The target was a bacterial DUF4325 domain-containing protein.

Target sequence: MVIELKKYGDVLTSRPAGKEAFLTMSAYNLKDINEDEKIEIDFNGIKVLTPSWADEVVTKIAVRFKNVTLINTENSSVQATLKTLREYSDLKI

Starting minibinder sequence: SKKRLRLIVRQEGEDIVVELSSDDRMERAGAFDVVLVLAVFLEDEPGVSFSELAKRAVEFIFESDGYRILSAKKSDDGLEATVELEQ

The predicted pose of the binder on its target:
Amino acid sequence: MVIELKKYGDVLTSRPAGKEAFLTMSAYNLKDINEDEKIEIDFNGIKVLTPSWADEVVTKIAVRFKNVTLINTENSSVQATLKTLREYSDLKI
Amino acid sequence: SKKRLRLIVRQEGEDIVVELSSDDRMERAGAFDVVLVLAVFLEDEPGVSFSELAKRAVEFIFESDGYRILSAKKSDDGLEATVELEQ
């Protein structure tokens, strides 16, 4: 399964927006998905990502599912956000 | 109920330093949000002062998170802000 973050916008910066995005994903994309299923989180098209938004979405997906891969993470704010989450929340992916 | 946070955003050489009056993990992530957005603003608008861009970054992040800006005091190399969330 591929989750395209750009469907939620290209400036992903607020915790309330991240919470809302995760609730939407849980209802439509992640509904009835087995924890062993391969999940790809696609960062293509993102201009700004912040730790608060990513913590509500990326971290929650990574905790819930066993096989999560991050793809298209070249944007500088995405790189900095992921580095921050790995240091601050022990995100392993 | 209402919760207030105090932020200090400073320029130390080429580094952006943020201090927050909270140990809460989610609120501390908000401080990192400001640093990341401010770094983008500094690259995009090199003719605008650090303190003005810091103010814009705090407004952008904290208003998006539902906070109201109670005060924002600019200095030559920094910003001291107080923000408030209705809970």

Nothing was measured at the bench: all structures and effects on binding are computed predictions.

The first variant combined D33I and S64M. In the binder's first helix, D33 lay against target T50 and S52 and hydrogen-bonded to both, including the S52 backbone; S64, in the second helix, grazed target S14 and P16. With these substitutions applied, contact with the target was predicted to weaken. No reliable bound arrangement emerged. Isoleucine cannot make the aspartate's hydrogen bonds, a likely cause, although S64M may have contributed.

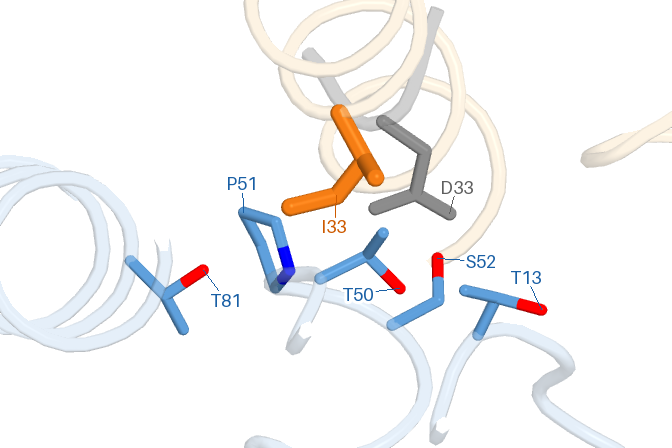
D33I overlaid on the earlier pose near target T13, T50, S52 and T81, with the old side chain gray, the new one orange and target residues blue. In every panel, a dashed line is a polar contact in that particular model; some don't hold up in repeat predictions, and the text doesn't count them.

F32Q replaced a first-helix phenylalanine that rested on target T84. The predicted verdict on binding was an improvement, and this variant became the incumbent. The glutamine only brushed target P51, and binder D65 lost its hydrogen bond to the backbone of target R15. These contacts did not explain the gain.

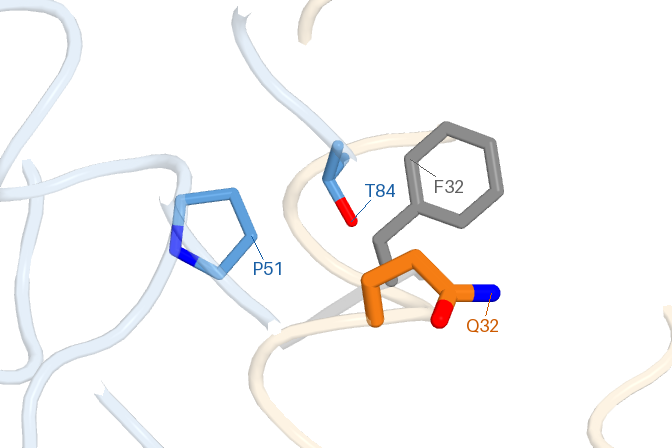
F32Q with target P51 and T84.

A29S added a hydroxyl to a first-helix alanine that lightly touched target R15, P51 and S52. Binding was expected to be weaker than the incumbent's. Yet the serine hydrogen-bonded to R15 and S52, and binder D65 regained its backbone bond. A polar group gives up water on entering an interface, and the new bonds may not have repaid that cost.

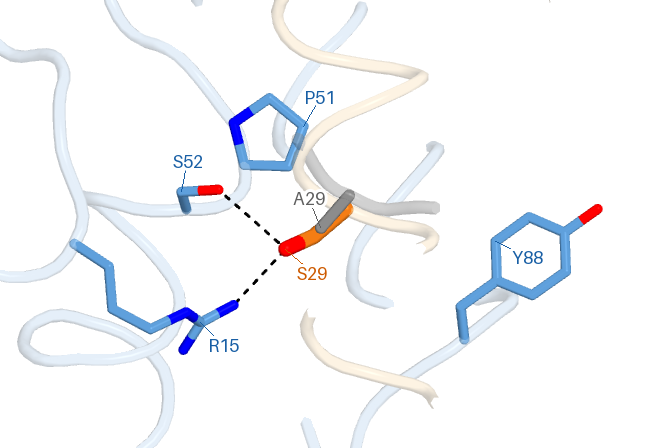
A29S among target R15, P51, S52 and Y88.

D65Y changed a second-helix aspartate at the edge of target R15 and P16. The computed affinity declined steeply, and the binder could not be placed with confidence. A small acid plausibly suited the backbone and positive charge of R15 better than a bulky, neutral ring did.

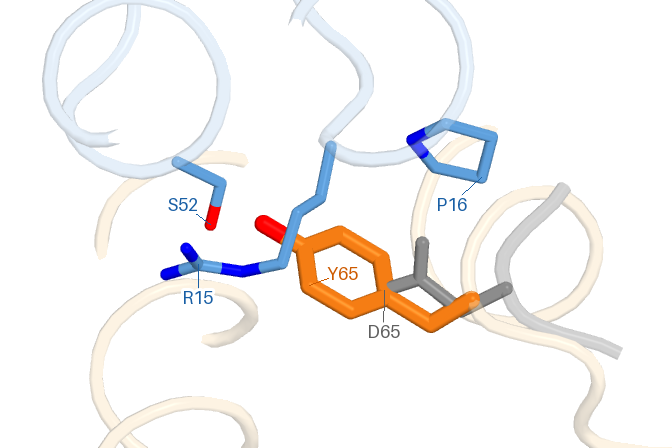
D65Y overlaid on the earlier pose, with target R15, P16 and S52.

S51A and F60L came together in the second helix, where S51 had no lasting contact with the target and F60 leaned on target T13. With both applied, the modelled association weakened. Neither new residue held a contact. Loss of the ring against T13 was the likelier cause, though the substitutions were not tested separately.

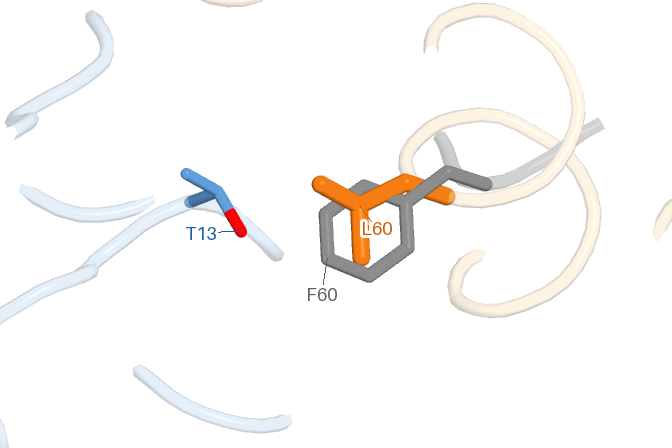
F60L beside target T13.

The next variant paired D33S with L36N in the first helix. D33 hydrogen-bonded to target T50 and S52, while L36 sat against target T50, P51 and A80. The verdict was much worse predicted binding, with no dependable placement on the target. Serine has less reach than aspartate and no charge, and asparagine put a polar amide where a hydrocarbon had fitted; either could have been responsible.

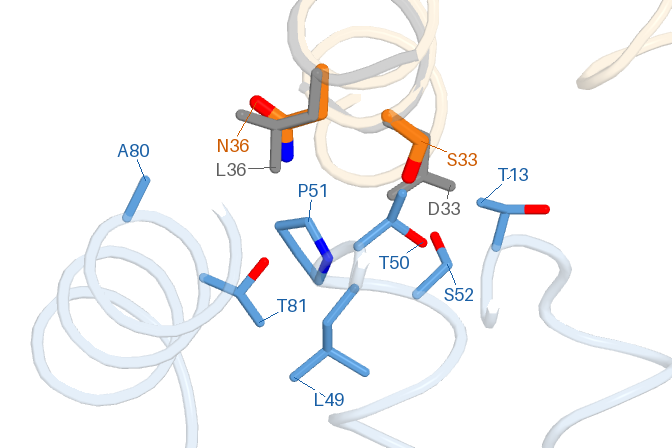
D33S and L36N overlaid on the earlier pose, with target T50, P51, S52 and A80.

I61R and D65E altered two second-helix residues with only glancing contacts, I61 with target T13 and D65 with target R15 and P16. Binding was expected to fall far below the incumbent's. The arrangement of the complex was too uncertain to assign new contacts. Both side chains grew longer, so crowding was possible, as was repulsion between the new arginine and target R15.

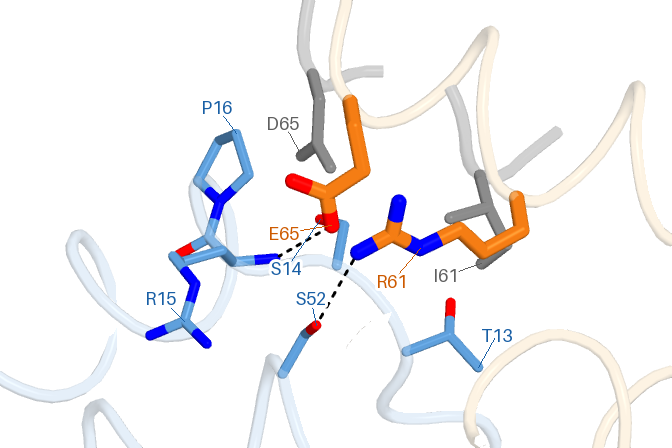
I61R and D65E near target T13, S14, R15 and P16.

A29L enlarged the first-helix alanine that just reached target R15, P51 and S52. The predicted affinity improved greatly, and the variant, carrying F32Q as well, became the incumbent. Leucine nestled against target P51, D55, L85 and Y88. It probably filled a space that alanine had left open, burying enough nonpolar surface to outweigh the loss of the hydrogen bond from binder D33 to target T50.

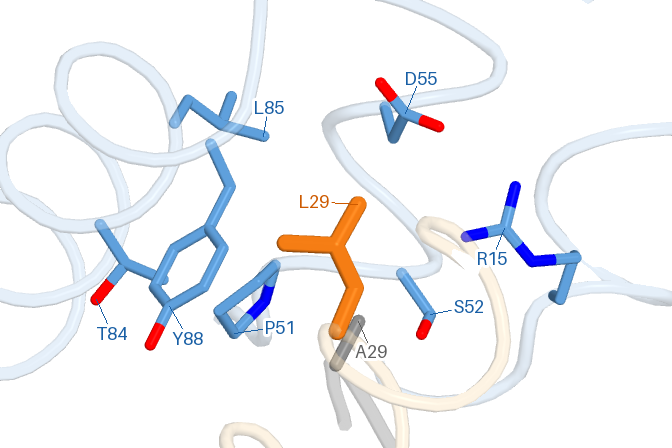
A29L among target P51, D55, L85 and Y88.

R28D reversed the charge of a first-helix arginine lying on target Y88. Once it was applied, contact with the target was predicted to weaken sharply. The aspartate scarcely reached Y88, and binder L36 came away from target A80. Arginine's long chain and flat cationic tip can cover an aromatic ring, which a short carboxylate presumably could not do.

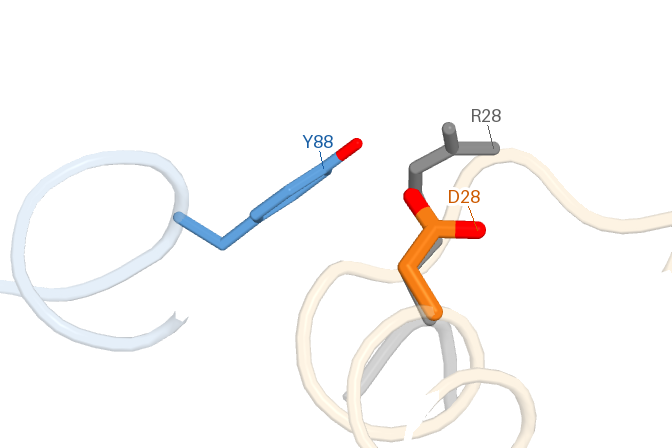
R28D beside target Y88.

L29F was combined with I61R. Binder L29 was seated against target P51, D55, L85 and Y88, while binder I61 skimmed target T13 and T50. The computed verdict on binding was far worse, and no trustworthy complex was obtained. The rigid ring may have been too large for the site, but I61R had also appeared in an earlier, much weaker variant, so the blame could not be assigned.

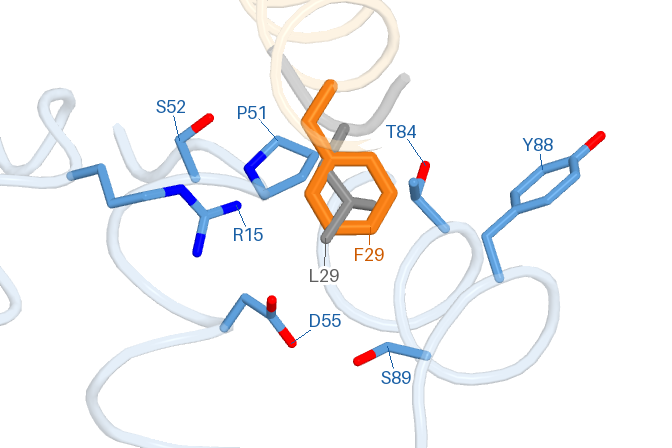
L29F with target R15, P51, D55 and Y88.

R25Q and Q32F both fell in the first helix, where R25 formed a salt bridge with target D55 and Q32 lay against target T84 and Y88. Binding was expected to be on par with that of the incumbent, which was retained. Q25 touched and hydrogen-bonded to target S89, and F32 kept the glutamine's partners. Binder D33 recovered its bond to target T50, while binder L29 and L36 lost target Y88 and A80, respectively. Gains and losses may have cancelled.

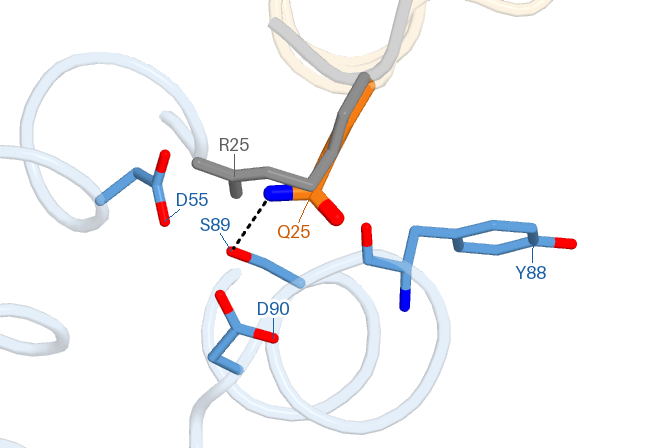
R25Q near target D55, Y88, S89 and D90.

R25G removed the binder side chain that bridged to target D55. The modelled affinity declined. Glycine made no persistent contact, and binder L29 and L36 again parted from target Y88 and A80. The salt bridge went unreplaced this time, and glycine's flexibility may also have loosened the helix.

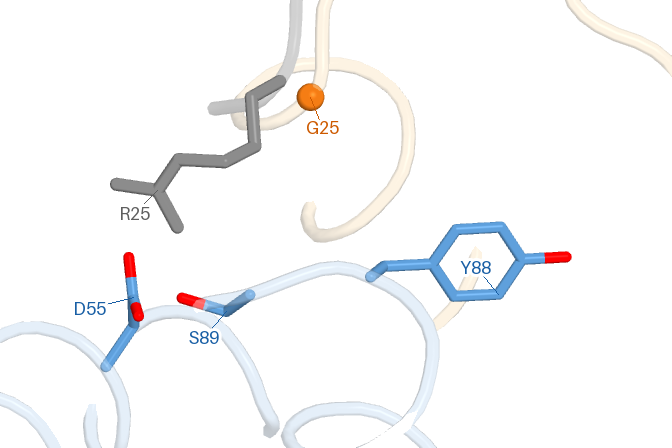
R25G with target D55, Y88 and S89.

R28Y put an aromatic ring in place of the binder arginine on target Y88. With this substitution, the interaction was predicted to weaken. The tyrosine still met Y88 and binder D33 regained its bond to target T50, but binder L29 lost its own contact with Y88. Taken with R28D, this suggested a preference for a long, flexible cation at position 28.

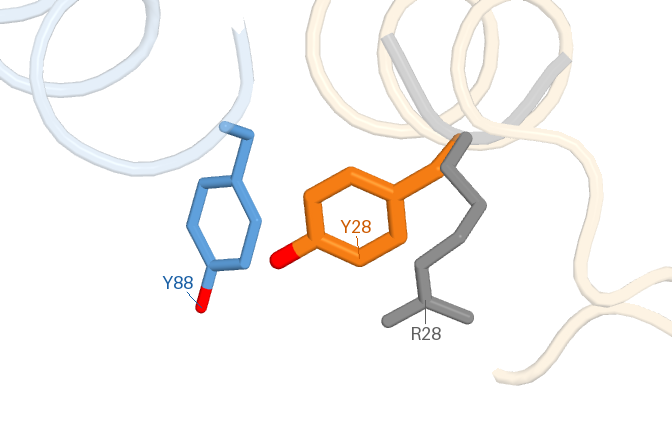
R28Y beside target Y88.

R25V and M26W changed neighbors in the first helix, R25 paired with target D55 and M26 resting on target R15. The predicted verdict on binding was a large loss. Valine made only faint contact with target Y88 and S89, while tryptophan spanned target R15 and K19. Binder D33 bonded to target T50 again, and binder L29 left target Y88. The missing salt bridge probably mattered, and the indole's bulk may have added to the cost.

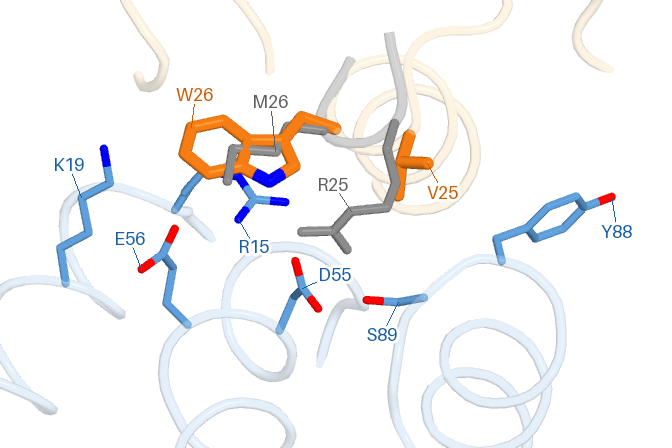
R25V and M26W near target R15, K19, D55, Y88 and S89.

G30I and L36V were made together in the first helix. G30 grazed target S52, and L36 pressed against target P51, A80 and T81. Binding was expected to be stronger than the incumbent's, and both substitutions were carried forward. I30 still only grazed S52, while V36 kept P51 and met target S77. Replacing glycine may have steadied the helix, or the smaller valine may have fitted better; neither effect was isolated.

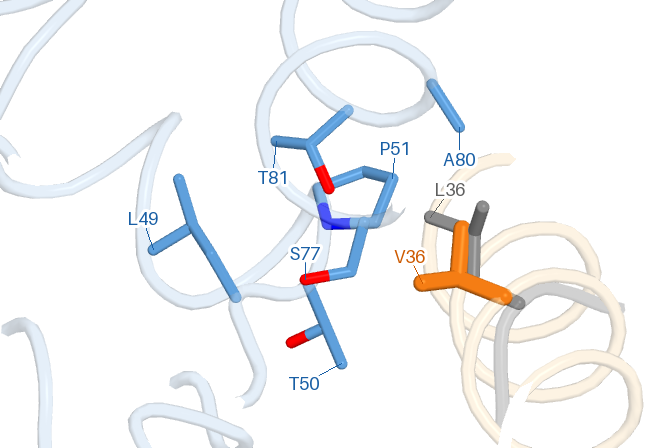
L36V with target P51, S77, A80 and T81.

F60Y added a hydroxyl to the second-helix ring on target T13. The predicted affinity held about steady, and the incumbent kept its phenylalanine. Tyrosine preserved the packing and added a hydrogen bond to T13. The ring seemed to be what counted, with the new bond perhaps only replacing one to water.

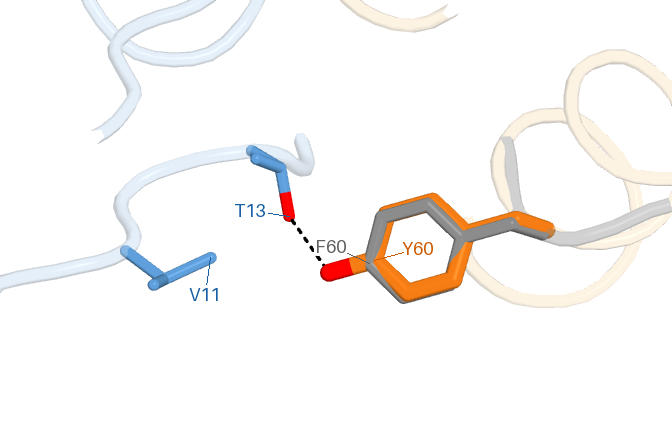
F60Y beside target V11 and T13.

L29P replaced the binder leucine, which now lay against target D55 and Y88. When it was applied, the computed hold on the target weakened greatly. Proline merely brushed target R15 and S52, and binder M26 lost its contact with R15. Proline lacks both leucine's reach and a backbone amide hydrogen, so it probably emptied the site and distorted the helix.

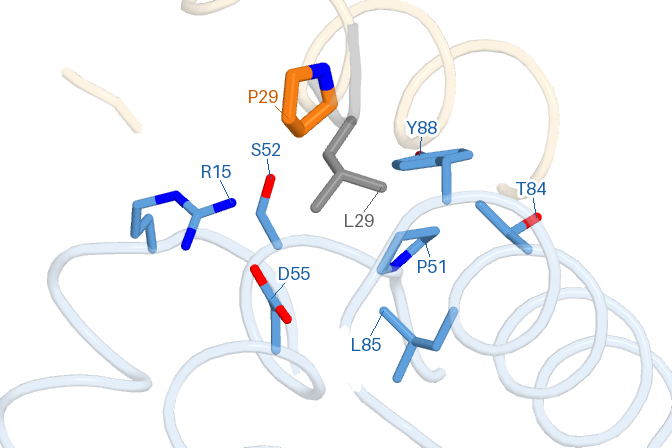
L29P among target R15, S52, D55 and Y88.

L29K and I61K placed lysines where binder L29 met target D55 and Y88 and binder I61 lightly touched target T13 and T50. The modelled verdict on binding was much worse. K29 kept Y88, formed a salt bridge with D55 and hydrogen-bonded to target S89, but it also came close to the positive charge of target R15. K61 hydrogen-bonded to target S52. Repulsion and the cost of burying either lysine may have outweighed these new bonds.

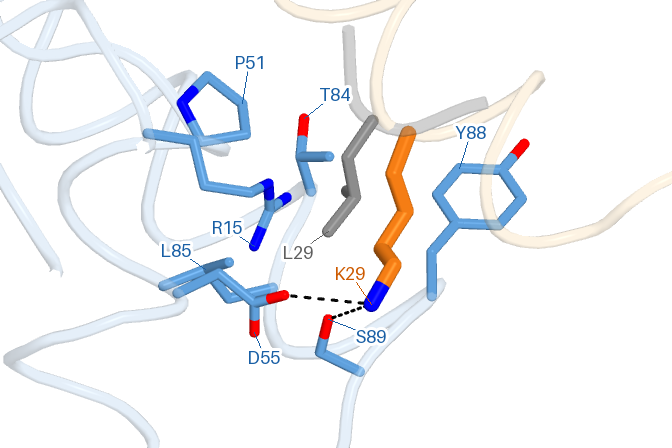
L29K near target R15, D55, Y88 and S89.

V36Y enlarged the first-helix valine that sat on target P51 and S77. Binding was expected to be far weaker than the incumbent's. Tyrosine lay against target P51, A80 and T81 and hydrogen-bonded to target T84 and the A80 backbone. Binder L29 also regained target P51, and binder D33 its bond to target T50. The richer contacts did not account for the loss, though strain from accommodating the ring was one possibility.

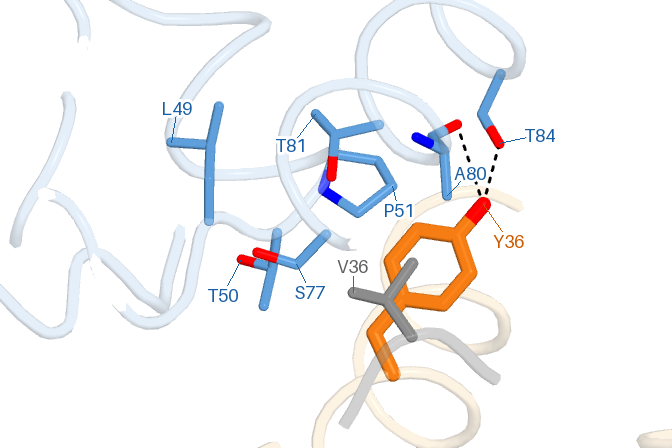
V36Y with target P51, S77, A80, T81 and T84.

The best design overall carried A29L, G30I, F32Q and L36V. It was predicted to bind far better than the starting design, and its interface was modelled with confidence.

Final sequence: SKKRLRLIVRQEGEDIVVELSSDDRMERLIAQDVVVVLAVFLEDEPGVSFSELAKRAVEFIFESDGYRILSAKKSDDGLEATVELEQ

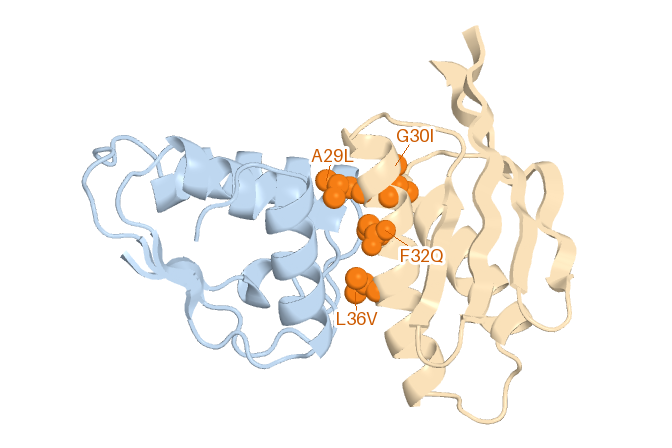
The final complex, with the target pale blue, the binder pale orange and side chains that differ from the start as orange spheres.

The predictions favored an interface carried mainly by the binder's first helix. The clearest preference was for leucine at position 29, a medium-sized aliphatic side chain against target D55 and Y88. Around it, they favored arginine at 28 on target Y88 and a long polar residue at 25, with arginine bridging to target D55. Position 36 suited a compact nonpolar residue on target P51 and S77, although valine's advantage was seen only together with isoleucine at 30. Glutamine at 32 lay on target T84 and Y88, its edge over phenylalanine unexplained. Aspartate at 33, hydrogen-bonded to target S52, and methionine at 26, on target R15, appeared worth keeping, though each was changed only alongside another residue. Binder V40 touched target V48 and was never varied. In the second helix, the predictions favored an aromatic ring at 60 on target T13 and aspartate at 65 by the backbone of target R15.

They disfavored serine or proline at binder position 29, glycine at 25, aspartate at 28, and tyrosine at 28, 36 or 65. Variants with a positive charge at 61 also fared badly, always in the company of a second substitution. Extra hydrogen bonds were a poor guide to predicted affinity, which seemed to depend more on side chains whose size and charge matched their surroundings.